# Design review: a minibinder against a Knr4/Smi1-like protein

The target is a Knr4/Smi1-like domain-containing protein: MAFNLEEKFILQAETELEANLPVNYKAAMLENNGGEIEVSGDVWEQYPILDKSDRKRIARTCNHIITETKSCEGFRNFPSNALAIAGNGCGDQLVLLKQNSNYSDSIYIWSHETGEIDKVASDFNELTCL

The starting design is a 64-residue minibinder: DLWDFLDEILEKMSKNELSLEEMEKYLKELEEIIEKVDEEDKEIVEEAYNNMKRHYEKYKIKNQ

Here is the predicted structure of the unmutated complex.
């Protein structure tokens, strides 16, 4: 089931992050705020953007990108400029990297075991949404 | 009050202000509430439970 997202909640997230999110990532989240994506032969659960429209939406989106990123702080070289956008269930994160006031279009995997960052896509629209 | 309790939990989750101990306590309380609520309210409470359960499990994995 797809959960549409009002643009104002993306703007609220960008305000809190003090940065612009990638255009194609935002377009995907407007259409489906969550869901699963396939990367490197693995299935990743996308963290939603917080949707405060009503209690049901808050309950569905309380584990959003900002809170999930905060839970990664200080762990095994998690980059201070990273935004966690999805998890694979094993602790690894798909991340966007911030440069100045913009998150780059590239998508990376951060390994919870090694702390290594590996680029897996040059743009969100290269990923397969399931 | 169920809704005040739920609103408090959801706010804490959205701000990442829950400890492991708090998550364990709230998961037990949510399980009890799910058994008692009317069918029309069950979906919202189950959503809160499921999201807290997922966050709790991820947190435990990350700290192993």
């Amino acid at each position: 089931m797809a959960f549409n997202l009002e643009e104002k909640f993306i703007l609220q997230a960008e305000t809190e992050l003090e940065a612009n999110l990638p255009v194609n990532y935002k377009a995907a989240m407007l259409e489906n705020n969550g869901g699963e994506i396939e990367v490197s032969g693995d299935v990743w659960e996308q963290y939603p953007i917080l949707d405060k429209s009503d209690r049901k939406r808050i309950a569905r989106t309380c584990n959003h990108i900002i809170t999930e990123t905060k839970s990664c702080e200080g762990f095994r070289n998690f980059p201070s400029n990273a935004l966690a956008i999805a998890g694979n269930g094993c602790g690894d994160q798909l991340v966007l990297l911030k440069q100045n006031s913009n998150y780059s279009d590239s998508i990376y995997i951060w390994s919870h075991e090694t702390g290594e960052i590996d680029k897996v896509a040059s743009d969100f629209n290269e990923l397969t949404c399931l | 009050d169920l809704w005040d309790f739920l609103d408090e939990i959801l706010e804490k989750m959205s701000k990442n202000e829950l400890s492991l101990e708090e998550m364990e306590k709230y998961l037990k309380e949510l399980e009890e509430i799910i058994e008692k609520v009317d069918e029309e309210d069950k979906e919202i409470v189950e959503e809160a439970y499921n999201n807290m359960k997922r966050h709790y499990e991820k947190y435990k994995i990350k700290n192993q």

Binder helices 1 and 3 meet the target's Arg55–Arg60 helix and the loop after it. Binder Asp7 and Glu43 pair with basic side chains there, while binder Leu10 and Met13 cover target Ile58, Ala59 and Cys62. The far end of helix 3 reaches target Ser71 and Phe75.

Every binding verdict here, like every structure, is computed rather than measured. Each round mutates the best design so far and is compared with it.

## Helix 1 and the far end of helix 3

Scoring Ser14→Asp in round 1 suggests poorer predicted binding. Serine rests on target Cys62 and makes a backbone hydrogen bond to target His64. The variant cannot be placed reliably, so contacts do not explain the decline, and it is dropped.

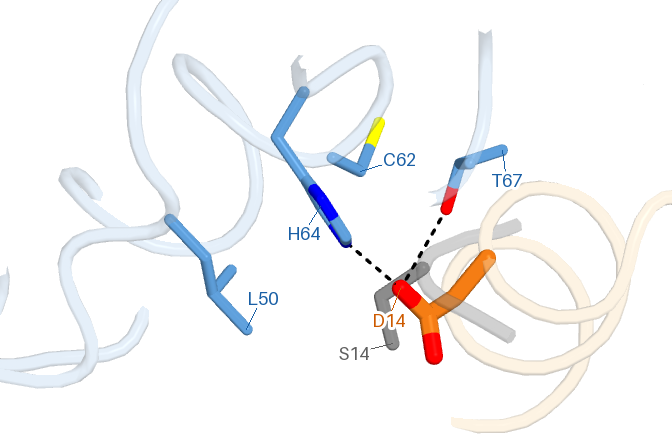
Ser14→Asp, with the old side chain gray, the new one orange, and target Leu50, Cys62, His64 and Thr67 blue. These views use one predicted model apiece and draw its polar contacts as dashes; some don't hold up in repeat predictions, and the text doesn't count them.

The bottom line on round 2, Leu6→Gly, Leu10→Phe and Lys62→Arg, is poorer predicted binding. The original leucines cover target Arg55, Ile58 and Ala59, and the lysine meets target Ser71 and Phe75. No dependable pose emerges. Glycine may loosen helix 1, but the three effects cannot be separated. The starting design stays.

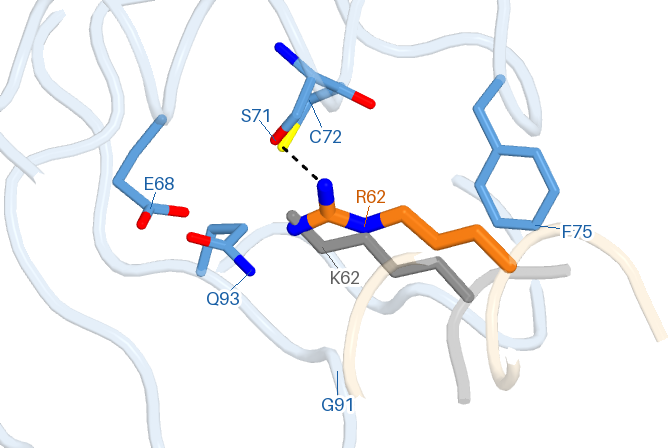
Lys62→Arg near target Ser71, Cys72 and Phe75.

Modelled binding after Met13→Phe in round 3 improves. Phenylalanine keeps the contact with target Cys62 and the backbone hydrogen bond to target Thr67, and also reaches target Asn63. Its broad ring probably covers this loop more fully. Binder Leu10 gains contact with target Cys62 as binder Asn51 loses it. Phe13 is carried forward.

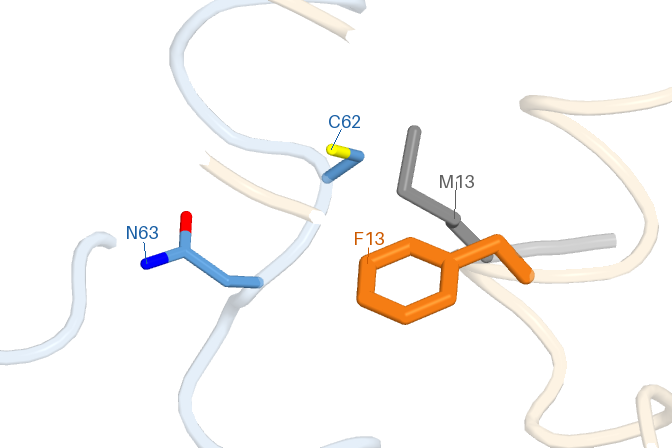
Met13→Phe beside target Cys62 and Asn63.

Scoring Asp7→Tyr, Phe13→Asp and Lys62→Glu in round 4 suggests far poorer predicted binding. The mutations remove the charge paired with target Arg55 and the ring on target Cys62 and Asn63, and reverse a charge beside target Phe75 and His112. Any of these could matter, and the variant's placement is uncertain. None is kept.

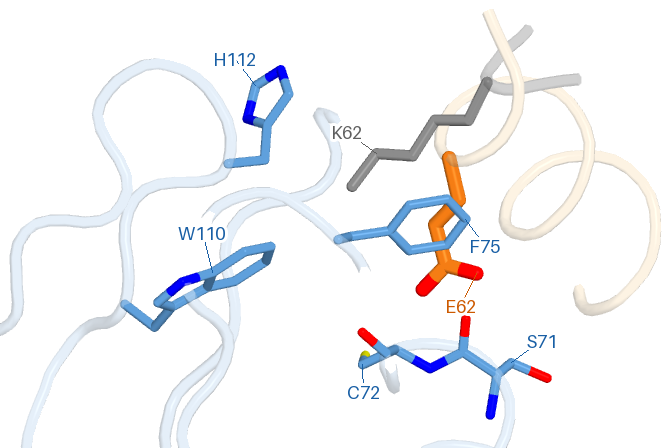
Lys62→Glu, laid onto the earlier design's pose, near target Phe75, Trp110 and His112.

## Helix 3 against the target's basic helix

The bottom line on Glu47→Gln in round 5 is weaker computed binding. Glutamine still lies against target Ala59 and Arg60 but loses the salt bridge to that arginine. With shape nearly unchanged, charge is the likely cause. Glu47 stays.

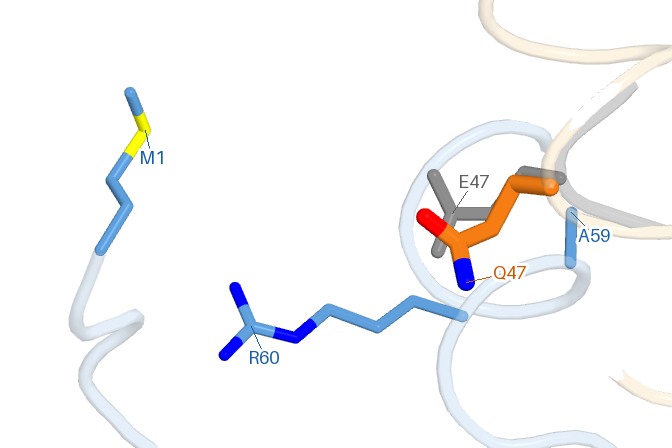
Glu47→Gln beside target Ala59 and Arg60.

Predicted binding after Ile44→Tyr in round 6 deteriorates sharply. Tyrosine retains contact with target Arg55 and Lys56 and extends to target Ala59, which binder Glu47 no longer touches. The large, polar-tipped ring may fit badly between the helices, although contacts alone do not explain so large a loss. Ile44 stays.

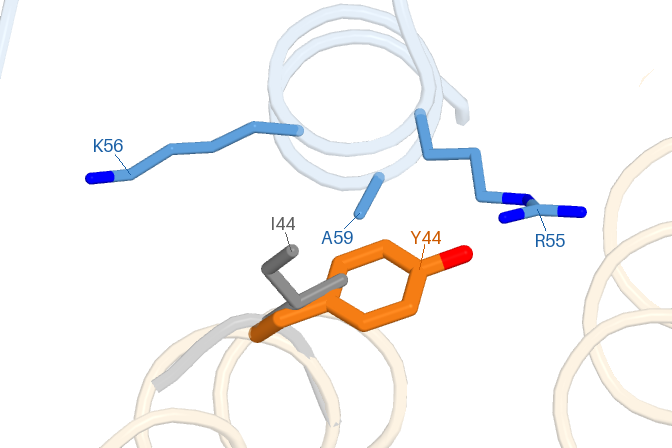
Ile44→Tyr beside target Arg55, Lys56 and Ala59.

## Helix 3 along target Thr67 to Phe75

Scoring His55→Arg in round 7 suggests far better predicted binding. Histidine hydrogen-bonds to target Glu68 and Ser71. Arginine instead forms a salt bridge with target Glu68, hydrogen-bonds to target Thr67 and lies along target Thr67 and Ser71. Its reach and positive charge appear to suit this polar patch. Binder Asn51 also regains contact with target Cys62 and bonds to target Asn63. The arginine is carried forward.

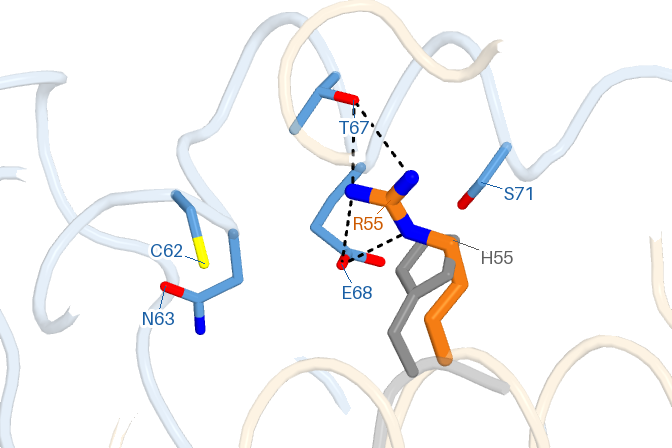
His55→Arg among target Asn63, Thr67, Glu68 and Ser71.

For Arg54→Met, Tyr59→Leu and Lys62→Ala in round 8, the bottom line is improved modelled binding. Methionine settles on target Glu45, Tyr47 and Gly87, where arginine has no lasting contact. Leucine keeps target Ser71 and adds target Phe75. Alanine still touches that ring but gives up lysine's hydrogen bonds to the target backbone. A more nonpolar face may suit this area, though no single mutation can take the credit. All three are carried forward.

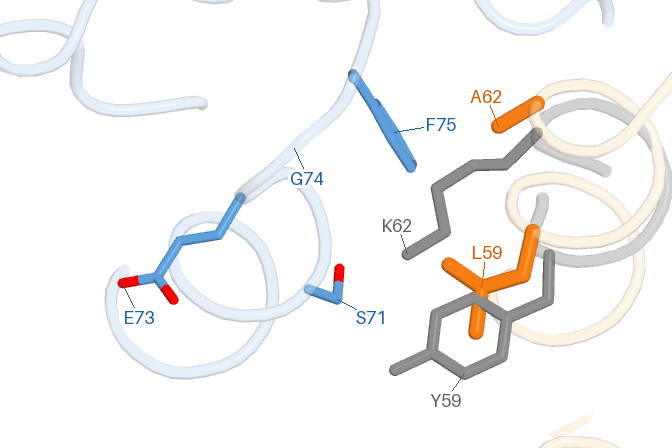
Lys62→Ala and Tyr59→Leu near target Ser71, Glu73, Gly74 and Phe75.

## Around target Cys62 to Ser71

Computed binding after Leu10→Tyr, Lys15→Ser and Arg55→Asn in round 9 deteriorates greatly. Tyrosine trades target Ala59 for target Leu50, and serine loses a marginal contact with target Thr67. Asparagine hydrogen-bonds to target Glu68 and Ser71, as histidine does, without a salt bridge. That plausibly contributes, but binder Ser14 and Asn16 also lose hydrogen bonds to target His64 and Thr67, respectively. The round 8 design stays.

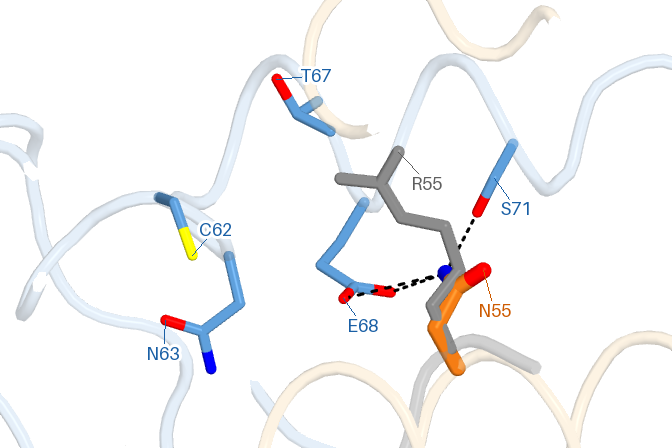
Binder Arg55→Asn among target Thr67, Glu68 and Ser71.

Scoring Leu10→Tyr, Ser14→Asp and Met54→Lys in round 10 suggests essentially unchanged predicted binding. Tyrosine covers the same residues as leucine, aspartate bonds to target His64 and Thr67, and lysine exchanges methionine's packing for a salt bridge with target Glu45. Given round 1, the cost of Asp14 either depends on context or is offset here. The set is not adopted.

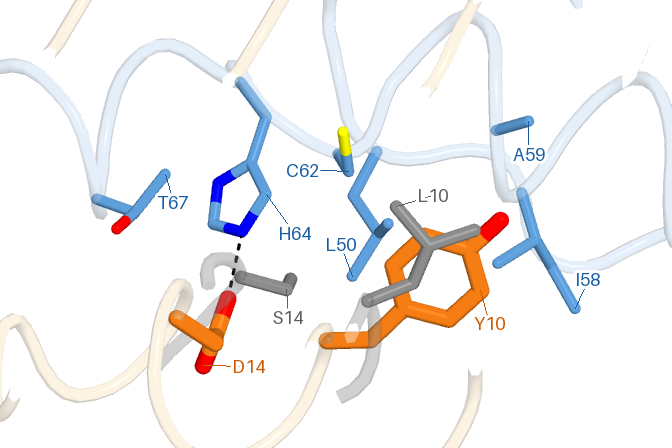
Leu10→Tyr and Ser14→Asp near target Ile58, Ala59, Cys62, His64 and Thr67.

The bottom line on Glu47→Asn, Arg55→Gly and Lys58→Ala in round 11 is much poorer expected binding. Asparagine preserves contact with target Ala59 and Arg60. Glycine and alanine, however, remove both salt bridges to target Glu68, along with arginine's bond to target Thr67 and lysine's contacts with target Ser71, Cys72 and Phe75. Stripping this patch is a likely cause, and glycine may also weaken the helix. None is kept.

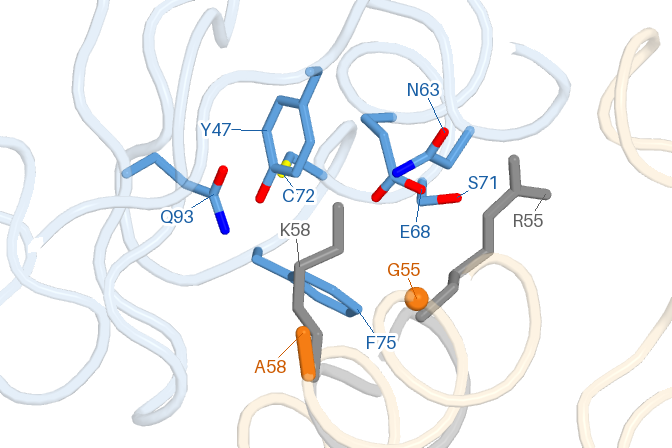
Binder Lys58→Ala and Arg55→Gly near target Glu68, Ser71, Cys72 and Phe75.

Modelled binding after Asn16→Pro in round 12 falls steeply. This loop asparagine makes a backbone hydrogen bond to target Thr67 and touches target Lys70 and Ser71, while proline keeps only the lysine contact. Binder Phe13 and Ser14 lose hydrogen bonds too. Proline, rigid and lacking an amide hydrogen, probably distorts the whole turn. Asn16 stays.

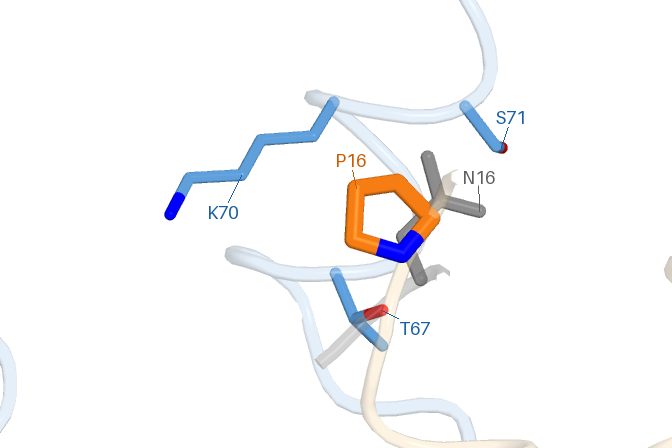
Asn16→Pro beside target Thr67, Lys70 and Ser71.

Scoring Asn51→Ala in round 13 points to weaker predicted binding. Asparagine hydrogen-bonds to target Asn63 and the backbone of target Ala59, and touches target Cys62. Alanine merely rests on target Asn63, so the amide appears to be useful here. Asn51 stays.

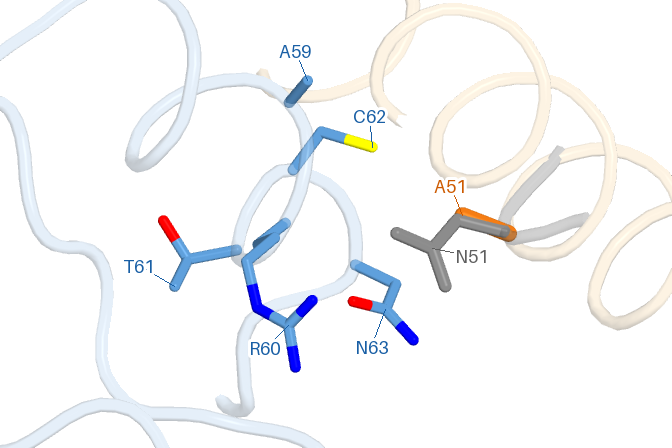
Asn51→Ala near target Ala59, Cys62 and Asn63.

The bottom line on Leu10→Arg in round 14 is poorer computed binding. Arginine still meets target Ile58, Ala59 and Cys62, but binder Phe13 and Ser14 lose hydrogen bonds to target Thr67 and His64, respectively. A charge on this nonpolar patch may shift the end of helix 1. Leu10 stays.

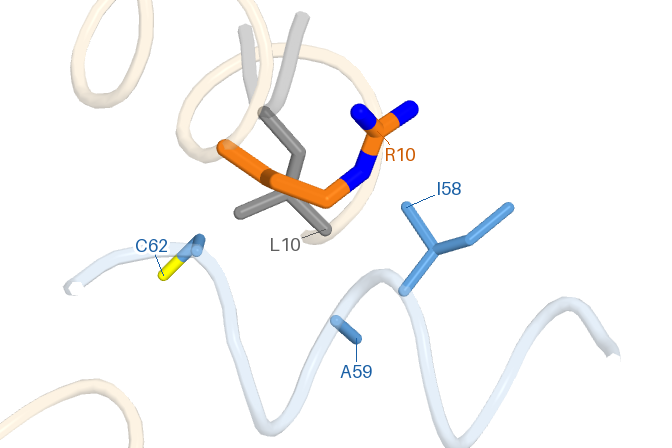
Leu10→Arg against target Ile58, Ala59 and Cys62.

Predicted binding after Ser14→Gln in round 15 remains comparable. Glutamine still bonds to target His64 and Thr67 and adds packing against target Cys62 and His64, while binder Phe13 loses its backbone bond to target Thr67. Gains and losses may cancel. Ser14 stays.

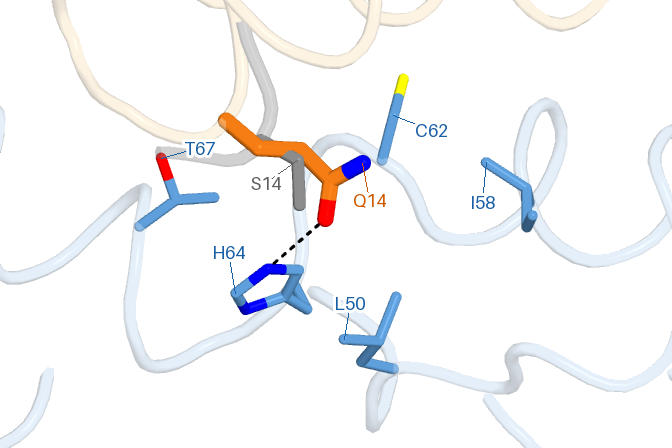
Ser14→Gln near target Cys62, His64 and Thr67.

## Helix 3 at the target's strands and basic helix

Scoring Met54→Glu in round 16 suggests little change in predicted binding. Methionine's contacts with target Glu45, Tyr47 and Gly87 disappear, and glutamate makes no stable replacement. That packing therefore seems dispensable, and is unlikely to explain the round 8 gain. Met54 stays.

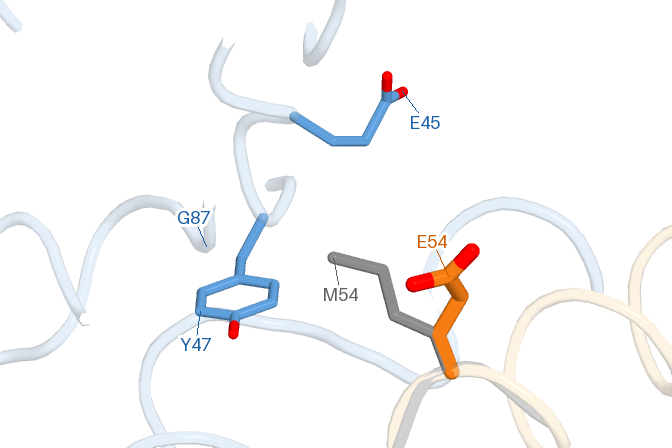
Met54→Glu near target Glu45, Tyr47 and Gly87.

The bottom line on Ile44→Leu in round 17 is that modelled binding is largely unaffected. Leucine adds target Arg55 and Ala59 to isoleucine's contact with target Lys56, and binder Glu47 loses target Ala59. This resembles tyrosine's pattern in round 6, so that penalty more likely reflects ring size or polarity than the shifted contacts. Ile44 stays.

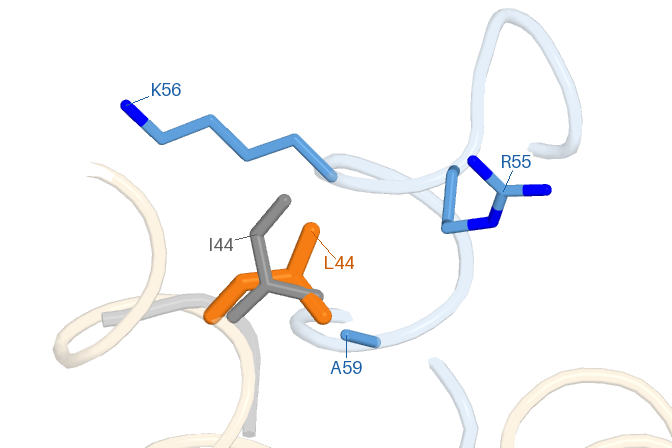
Ile44→Leu beside target Arg55, Lys56 and Ala59.

## The whole interface

The best design overall comes from round 8 and carries Met13→Phe, Arg54→Met, His55→Arg, Tyr59→Leu and Lys62→Ala. It is predicted to bind far better than the start, with a confidently modelled interface.

Its sequence is: DLWDFLDEILEKFSKNELSLEEMEKYLKELEEIIEKVDEEDKEIVEEAYNNMKMRYEKLKIANQ

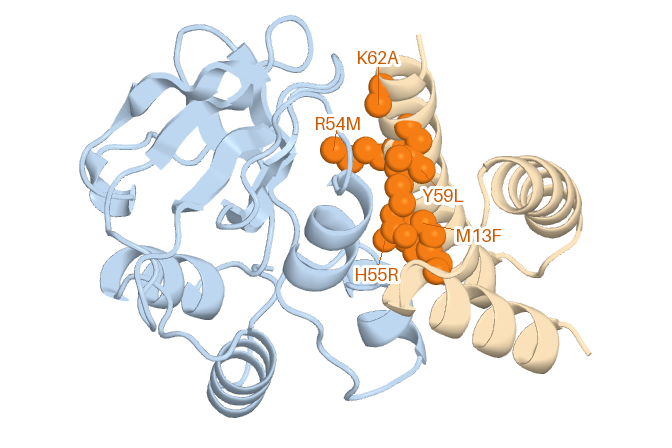
The final complex, with the target pale blue, the binder pale orange and side chains that differ from the start as orange spheres.

On helix 3, the predictions favor a long, positive side chain at binder position 55, where arginine joins binder Lys58 in pairing with target Glu68. They also favor a hydrogen-bonding amide at binder position 51, an acid at 47 facing target Arg60, and a branched aliphatic residue at 44. Binder Leu59 and Ala62 appear to suit target Phe75, though neither is tested alone.

On helix 1, the predictions favor phenylalanine at binder position 13, over target Cys62 and Asn63, and an uncharged, hydrophobic residue at 10. The turn through binder Asn16 should keep its hydrogen bonds to target His64 and Thr67. There is more freedom at binder position 54, and position 14 accepts glutamine.

The predictions argue against tyrosine at binder position 44, proline at 16, arginine at 10, and shortening the basic side chains that face target Glu68.